The binder covers a largely hydrophobic patch of helices, strands and loops on its target, a GerMN domain-containing protein from Paenibacillus. The binder is a nanobody, with three variable loops called CDR1, CDR2 and CDR3. Every structure here is computed, and each effect on binding comes from a calculation on the interface rather than from an experiment.

Target sequence: MWKDEIILNKLEVSHGNIILDLHVPPTALLGSGGEQFAIEALKHTFFQFGEVSSIELLVDGEHKESLMGHIDLERPMIRNEDREH

Starting nanobody: QVQLQESGGGLVQAGGSLRLSCAASGSISNIIYMGWYRQAPGKQRELLASIISGGLAEYADSVKDRFTISRDNAKNTVYLQINSLKPEDTAVYYCNSKYLNYRLLPEDYWGQGTQVTVSS

A model of the two together, with the target as the first chain:
């Protein structure tokens, strides 16, 4: 059994905006809890950089409503402390 | 699946400079960033600098005016230029990378470290 991996199609940085383009093979799909955790981990990873203000997540070059079908994607994702609520 | 190899350490007088290198090999396409840490005997490992694959860098306040991180994408190598060295900079310097796994979770990979010794 070989290990399936998310493929990083592209990572770009522009004026504090991260553009992260991914390919998610079917064997990498998660349930809703796993998907939420993965999204929060991505946010934590990139927001550690003080100049990063937003993350735009693409799936195979397209803006999707969700990464894996469970959690609606913010477009763009922003720092939790920048949210009003 | 990712191997990291540090080099460039050594013995240097206070006020001197070194350039550390970290070469990445293996399954490198999913590396999302690389960073440099150090650890002196009896102390916790501390982050010094890191760089996103797209080129944005971040520095610890303690070193940001003396250390510079850079990347050579053609060689999959990250450098740490360390200037105005002090005896307090004596430590083992480690390269780290974060690899994006199949569950969208960053996994850490570490090199073996390179010793920097600063004499007064």
């Amino acid at each position: 059994m070989w290990k399936d991996e998310i493929i990083l199609n592209k990572l770009e940085v522009s004026h504090g905006n991260i553009i992260l383009d991914l390919h998610v093979p079917p064997t990498a799909l998660l349930g809703s809890g796993g998907e939420q955790f993965a999204i929060e981990a991505l946010k934590h990873t990139f927001f550690q950089f003080g100049e990063v203000s937003s993350i735009e997540l693409l799936v195979d070059g397209e803006h999707k409503e969700s990464l894996m079908g469970h959690i609606d994607l913010e477009r763009p994702m922003i720092r939790n402390e920048d949210r009003e609520h | 699946q990712v191997q990291l190899q540090e080099s460039g350490g050594g013995l240097v007088q206070a006020g001197g400079s070194l350039r550390l290198s970290c070469a990445a090999s293996g399954s490198i396409s999913n590396i999302i960033y690389m960073g440099w840490y150090r650890q002196a005997p009896g102390k916790q490992r501390e982050l010094l600098a890191s760089i996103i694959s797209g080129g944005l860098a971040e520095y610890a306040d303690s070193v940001k005016d003396r250390f510079t991180i850079s990347r050579d994408n053609a060689k999959n190598t990250v450098y740490l230029q360390i200037n105005s060295l002090k005896p307090e900079d004596t430590a083992v310097y480690y390269c780290n990378s974060k690899y994006l796994n199949y569950r969208l979770l960053p996994e850490d990979y570490w090199g073996q470290g390179t010793q920097v010794t600063v004499s007064s």

Residues are numbered sequentially along each chain, not by an antibody scheme. Changes are always made in the binder, and each design is built on and compared with the template, the best design so far.

## Design 1: position 58

In CDR2, E58 rests against target F49 and hydrogen-bonds to the backbone of target G50. What does changing E to R at position 58 do?

Result: The change is predicted to be neutral, and the starting nanobody remains the template. R58 still lies against F49, and now touches and hydrogen-bonds to target Q48. One polar contact seems to substitute for another.

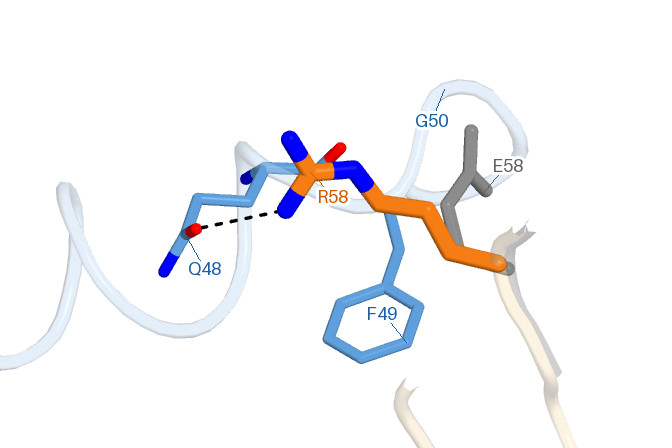
E to R at position 58 beside target Q48, F49 and G50, with the old side chain gray, the new one orange and target residues blue. Only one of the repeated predictions is pictured each time, with dashes for its possible hydrogen bonds; the text follows the consensus of the predictions, so the two can differ.

## Design 2: position 30

N30 in CDR1 hydrogen-bonds to the backbone of target I6 and L8. How does N to K at position 30 fare?

Result: The modelled interface deteriorates, and the change is dropped. K30 keeps a bond to I6 and forms a salt bridge with target E5, but loses the bond to L8. The charge pair probably cannot replace an amide that both donates and accepts hydrogen bonds.

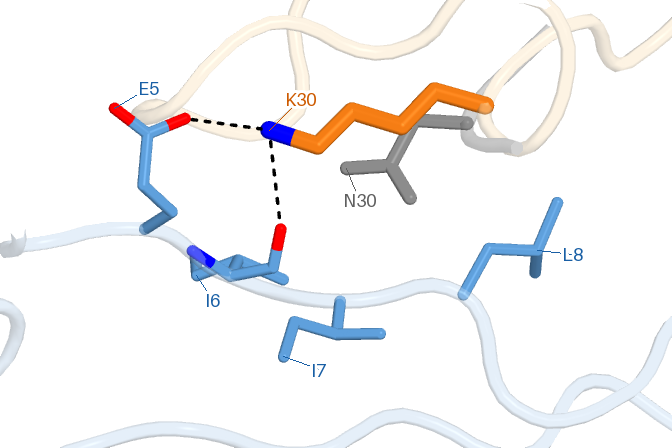
N to K at position 30, with target E5, I6, I7 and L8.

## Design 3: positions 31 and 33

In CDR1, I31 grazes target L8, while Y33 lies against target Q48 and F49. What follows from I to R at position 31 together with Y to F at position 33?

Result: By the model, this design is far less likely to bind, and it is set aside. With no reliable pose, there are no contacts to explain the loss or assign it to either change.

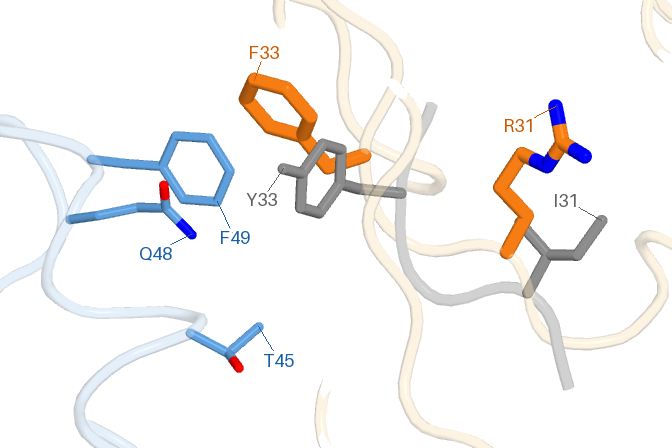
Y to F at position 33 and I to R at position 31, with target T45, Q48 and F49.

## Design 4: position 29

S29 in CDR1 only brushes target L8. Does S to K at position 29 matter?

Result: Predicted binding is essentially unchanged, so the template stays. K29 leans on target I7 but finds no charged partner, which suggests a tolerant position at the rim.

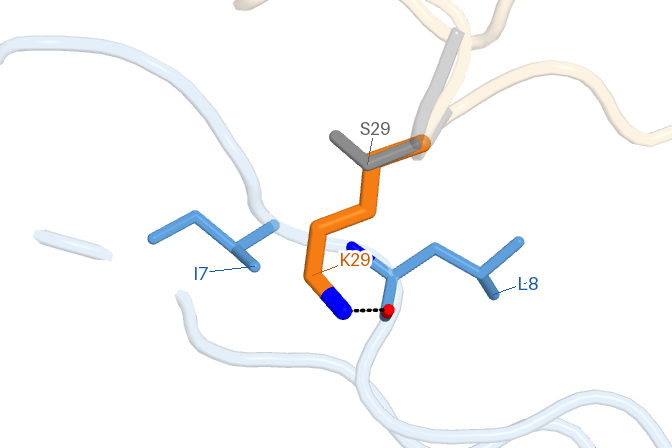
S to K at position 29, with target I7 and L8.

## Design 5: positions 30 and 106

Binder N30 bonds to the backbone of target I6 and L8, and P106 in CDR3 lightly touches target A41 and T45. What happens with N to V at position 30 and P to V at position 106?

Result: The pair is predicted to be strongly deleterious and is discarded. The model cannot place the binder with confidence. Valine has neither asparagine's hydrogen-bonding side chain nor proline's rigid ring, and either loss could matter.

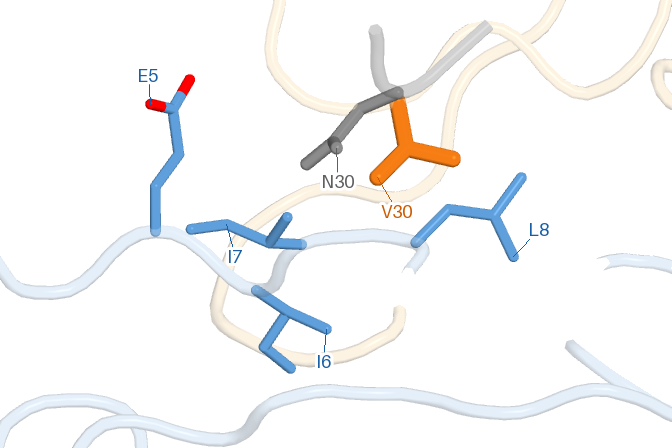
N to V at position 30, with target E5, I6, I7 and L8.

## Design 6: position 33

The ring of Y33 in CDR1 contacts target Q48 and F49. What is the effect of Y to A at position 33?

Result: The modelled interface improves, and this design becomes the template. A33 makes no consistent contact with the target, so new contacts do not explain the gain. The tyrosine may have been crowding this surface.

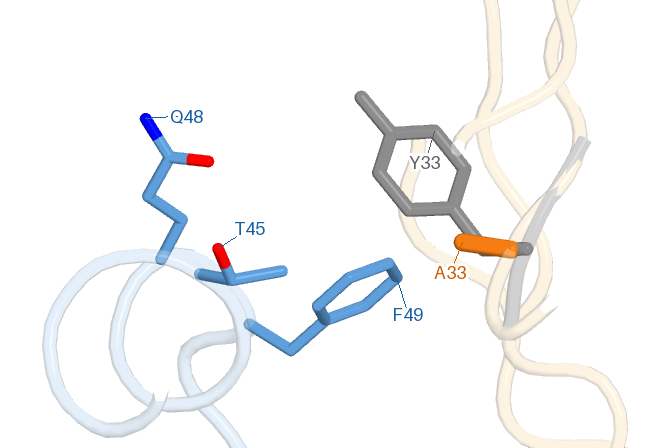
Y to A at position 33, with target T45, Q48 and F49.

## Design 7: position 52

I52 in CDR2 nestles among target L11, V13, F46 and F49. How does this hydrophobic cluster take I to F at position 52?

Result: The design is predicted to bind much more weakly and is not kept. F52 leaves V13 and reaches target I18 and V52, while binder E58 and Y99 gain hydrogen bonds. These extra contacts do not account for the decline; perhaps the rigid ring fits less comfortably than isoleucine.

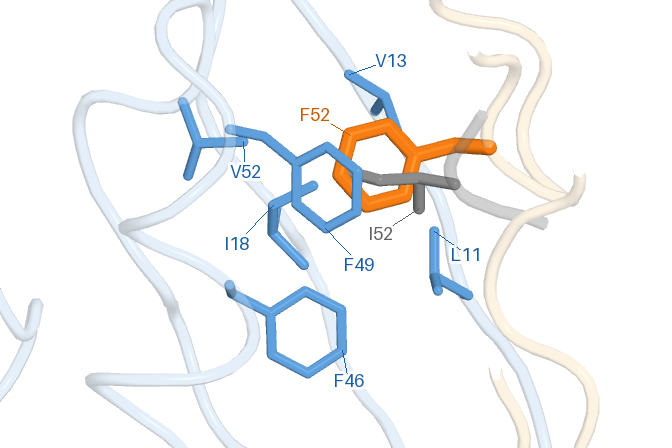
I to F at position 52, with target L11, V13, I18, F46, F49 and V52.

## Design 8: positions 58 and 104

Binder E58 contacts target F49 and the G50 backbone, and L104 in CDR3 sits among target I6, L22, A38 and L67. What comes of E to R at position 58 with L to F at position 104?

Result: Tighter binding is predicted, and both changes enter the template. R58 again bonds to target Q48. F104 keeps the leucine's partners and adds target V24, L30 and M68, while binder L100 now meets target L22. Fuller occupation of a hydrophobic pocket is a plausible reason, since R58 was neutral earlier, but F104 is never tested alone.

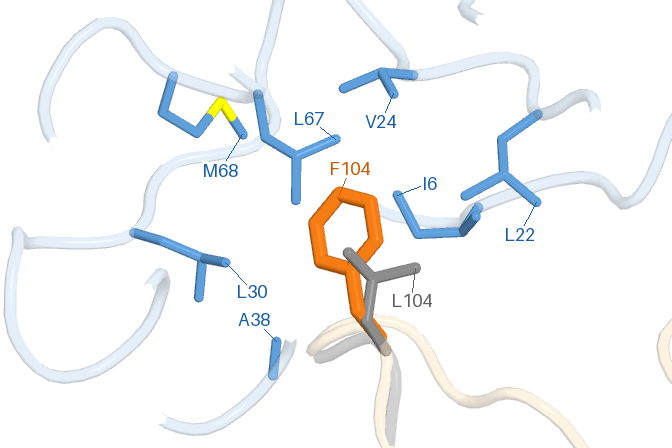
L to F at position 104, with target I6, L22, V24, L30, A38, L67 and M68.

## Design 9: position 58

Binder R58 lies along target Q48 and F49 and hydrogen-bonds to Q48. How does R to F at position 58 compare?

Result: The modelled interface deteriorates sharply, so R58 stays. F58 touches only F49. Glutamate and arginine each offer a hydrogen bond here and phenylalanine cannot, which suggests that the position suits a polar side chain.

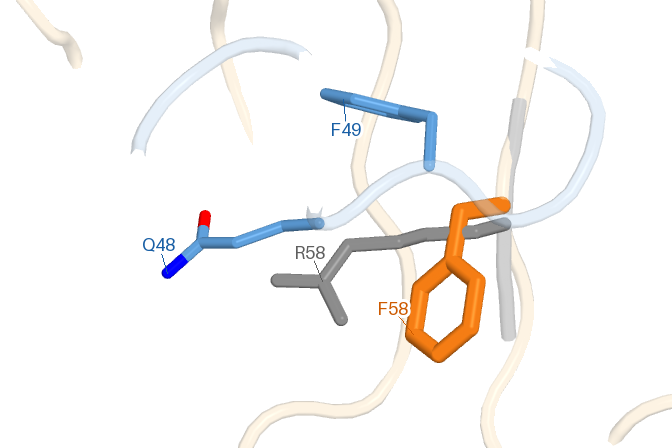
R to F at position 58, with target Q48 and F49.

## Design 10: positions 31 and 51

Binder I31 makes slight contact with target L8, as does I51 in CDR2 with target F49. What do I to F at position 31 and I to V at position 51 bring?

Result: This design is less likely to bind, by the model, and the template stands. Both new residues remain marginal. Binder S29, I32 and L100 gain contacts, but N30 loses its bonds to the backbone of target I6 and L8. That rearrangement may be the cost, though it cannot be traced to one change.

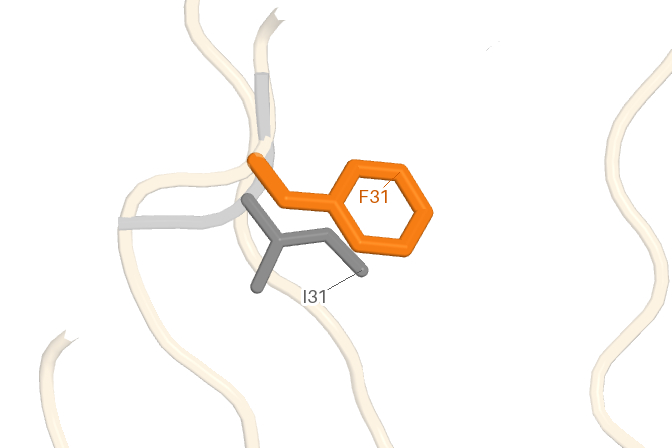
I to F at position 31, with no target residue close enough to be drawn.

## Design 11: position 50

S50 in CDR2 only skims target F49 in the template. What does S to T at position 50 do?

Result: The change is predicted to be deleterious and is left behind. T50 presses on F49, and binder R58 moves its hydrogen bond from the side chain of target Q48 to its backbone. The branched threonine may disturb its neighbor's placement.

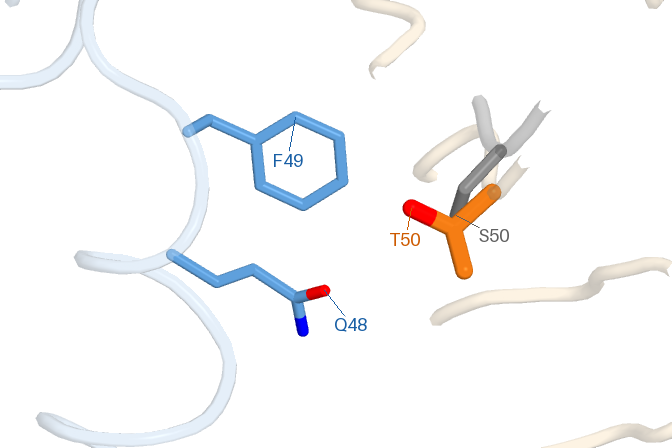
S to T at position 50, with target Q48 and F49.

## Design 12: positions 54 and 100

G54 in CDR2 is just within reach of target L11 and V13, and L100 in CDR3 rests on target L22. How does the binder fare with G to M at position 54 and L to Y at position 100?

Result: Binding is far less likely, by the model, and neither change is kept. No trustworthy pose emerges. Both replacements add bulk, so crowding is possible, but there are no contacts to confirm it.

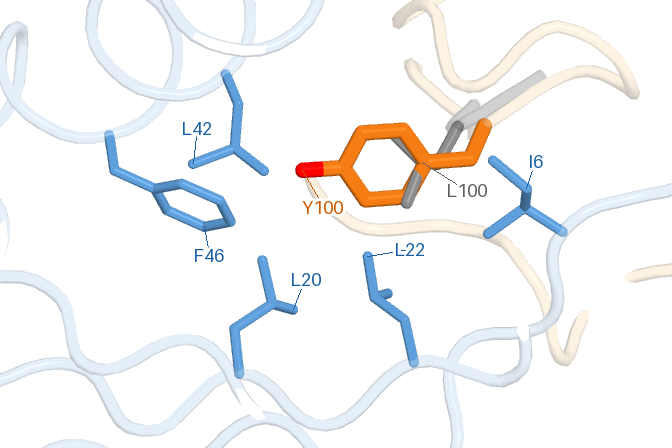
L to Y at position 100, with target I6, L20, L22, L42 and F46.

## Design 13: positions 54 and 102

Binder G54 grazes target L11 and V13, and Y102 in CDR3 grazes target D4 and I6. What is the outcome of G to N at position 54 with Y to F at position 102?

Result: The model predicts weaker binding, and the template is retained. N54 settles against V13, while F102 only brushes I6. Losing glycine's backbone freedom or tyrosine's hydroxyl could be responsible; the contacts do not say which.

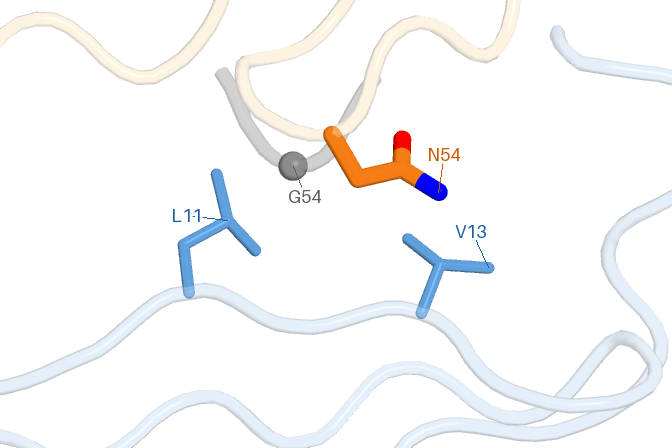
G to N at position 54, with target L11 and V13.

## Design 14: position 102

Binder Y102 has only glancing contact with target D4 and I6. What about Y to D at position 102?

Result: The modelled interface is about as good as before, and the template keeps Y102. D102 hydrogen-bonds to the backbone of I6, a gain perhaps offset by placing a negative charge near target D4 and E5. The ring appears dispensable.

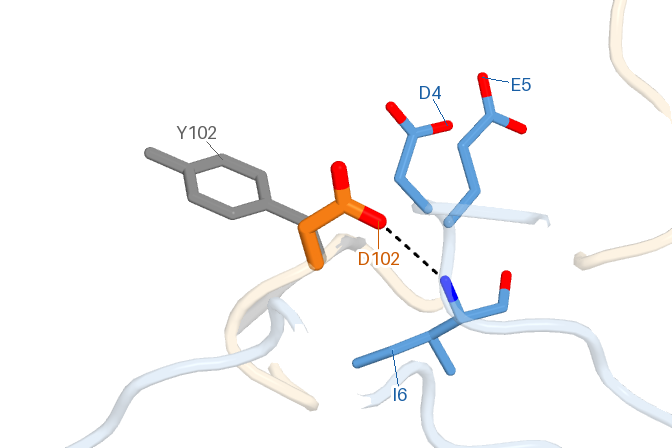
Y to D at position 102, with target D4, E5 and I6.

## Design 15: position 100

Binder L100 is in contact with target L22. What follows from L to V at position 100?

Result: Much weaker binding is predicted, so L100 stays. V100 no longer reaches L22 and scarcely meets target I6 and L42, while binder F104 loses target L30. The shorter side chain probably leaves a gap and loosens CDR3.

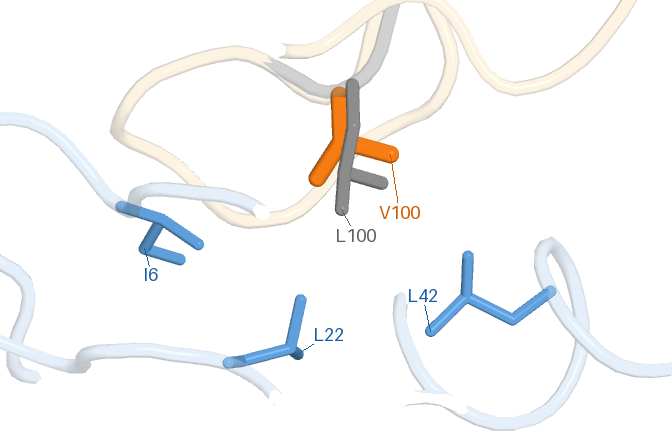
L to V at position 100, with target I6, L22 and L42.

## Design 16: position 106

Binder P106 sits against T45 on a target helix. How does P to M at position 106 turn out?

Result: The change is predicted to be highly deleterious and is not adopted. M106 still touches T45, but binder L100 loses target L22, and binder R103 and F104 lose target L30. Proline likely holds CDR3 in a shape that presents these residues.

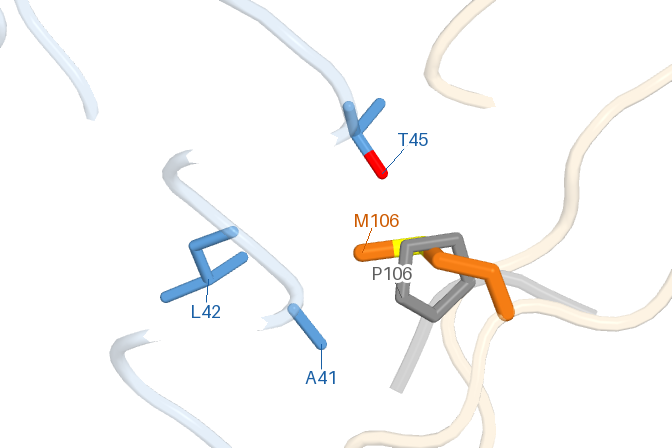
P to M at position 106, with target A41, L42 and T45.

## Design 17: position 50

Binder S50 has little contact with the target beyond a light touch on F49. What is the effect of S to R at position 50?

Result: The change is predicted to be beneficial and joins the template. R50 lies against F49 and forms a salt bridge with target E51. The pose shifts: binder I32 and A33 reach F49, binder I52 trades target F46 for E51, and binder R58 leaves target Q48. Arginine's length and charge, which threonine lacks, probably let it cover the ring and pair with the acid.

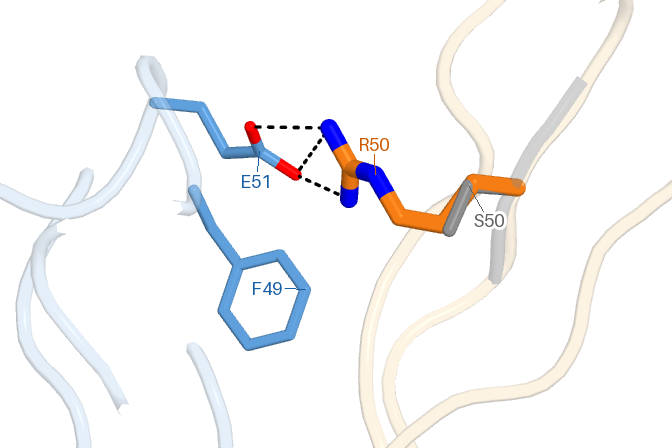
S to R at position 50, with target F49 and E51 and the old binder laid onto the new pose.

## Design 18: positions 58 and 104

Binder R58 now rests on target E51. Binder F104 contacts target I6, V24, A28, L29, A38, A41 and L42, and its backbone hydrogen-bonds to target T45. What do R to N at position 58 and F to V at position 104 do?

Result: The modelled interface deteriorates, and neither change is carried forward. N58 touches target F49, and V104 keeps only I6 and A38. The pose shifts, and binder R50 loses its salt bridge, bonding to the backbone of target Q48 instead. An underfilled pocket may contribute, but the two changes cannot be separated.

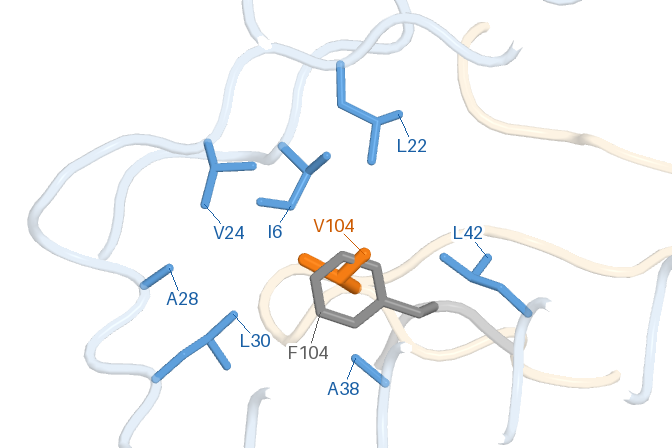
F to V at position 104, with target I6, L22, V24, A28, L30, A38 and L42.

## What the predictions favor

Design 17 is the best overall. It carries Y to A at position 33, S to R at position 50, E to R at position 58 and L to F at position 104. Its modelled interface is confident and far better than the starting one.

Final nanobody: QVQLQESGGGLVQAGGSLRLSCAASGSISNIIAMGWYRQAPGKQRELLARIISGGLARYADSVKDRFTISRDNAKNTVYLQINSLKPEDTAVYYCNSKYLNYRFLPEDYWGQGTQVTVSS

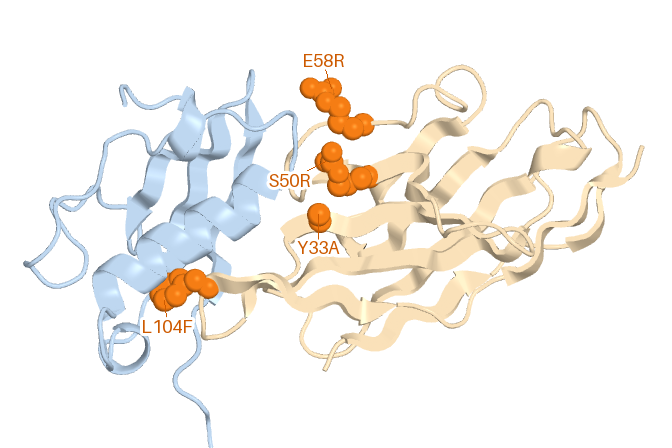
The final complex, with the target pale blue, the binder pale orange and side chains that differ from the start as orange spheres.

In CDR3, the predictions favor a large hydrophobic side chain at position 104, with phenylalanine filling the pocket around target I6, V24, A38 and L42. Leucine at 100 and proline at 106 appear to support that fit. Binder R103 and L105 cover target F37, and binder K98 bonds to target Q48, though none of these three is varied.

Around target F49, the model prefers a small residue at binder position 33, isoleucine at 52, a long polar side chain at 58, and arginine at 50 to pair with target E51. Asparagine at binder position 30 suits the backbone of target I6 and L8, while positions 29 and 102 show some tolerance.

The predictions argue against phenylalanine at binder positions 52 and 58, lysine at 30, threonine at 50, valine at 100 and methionine at 106. Paired changes involving binder I31 or G54 also fare poorly, although the cause is unresolved.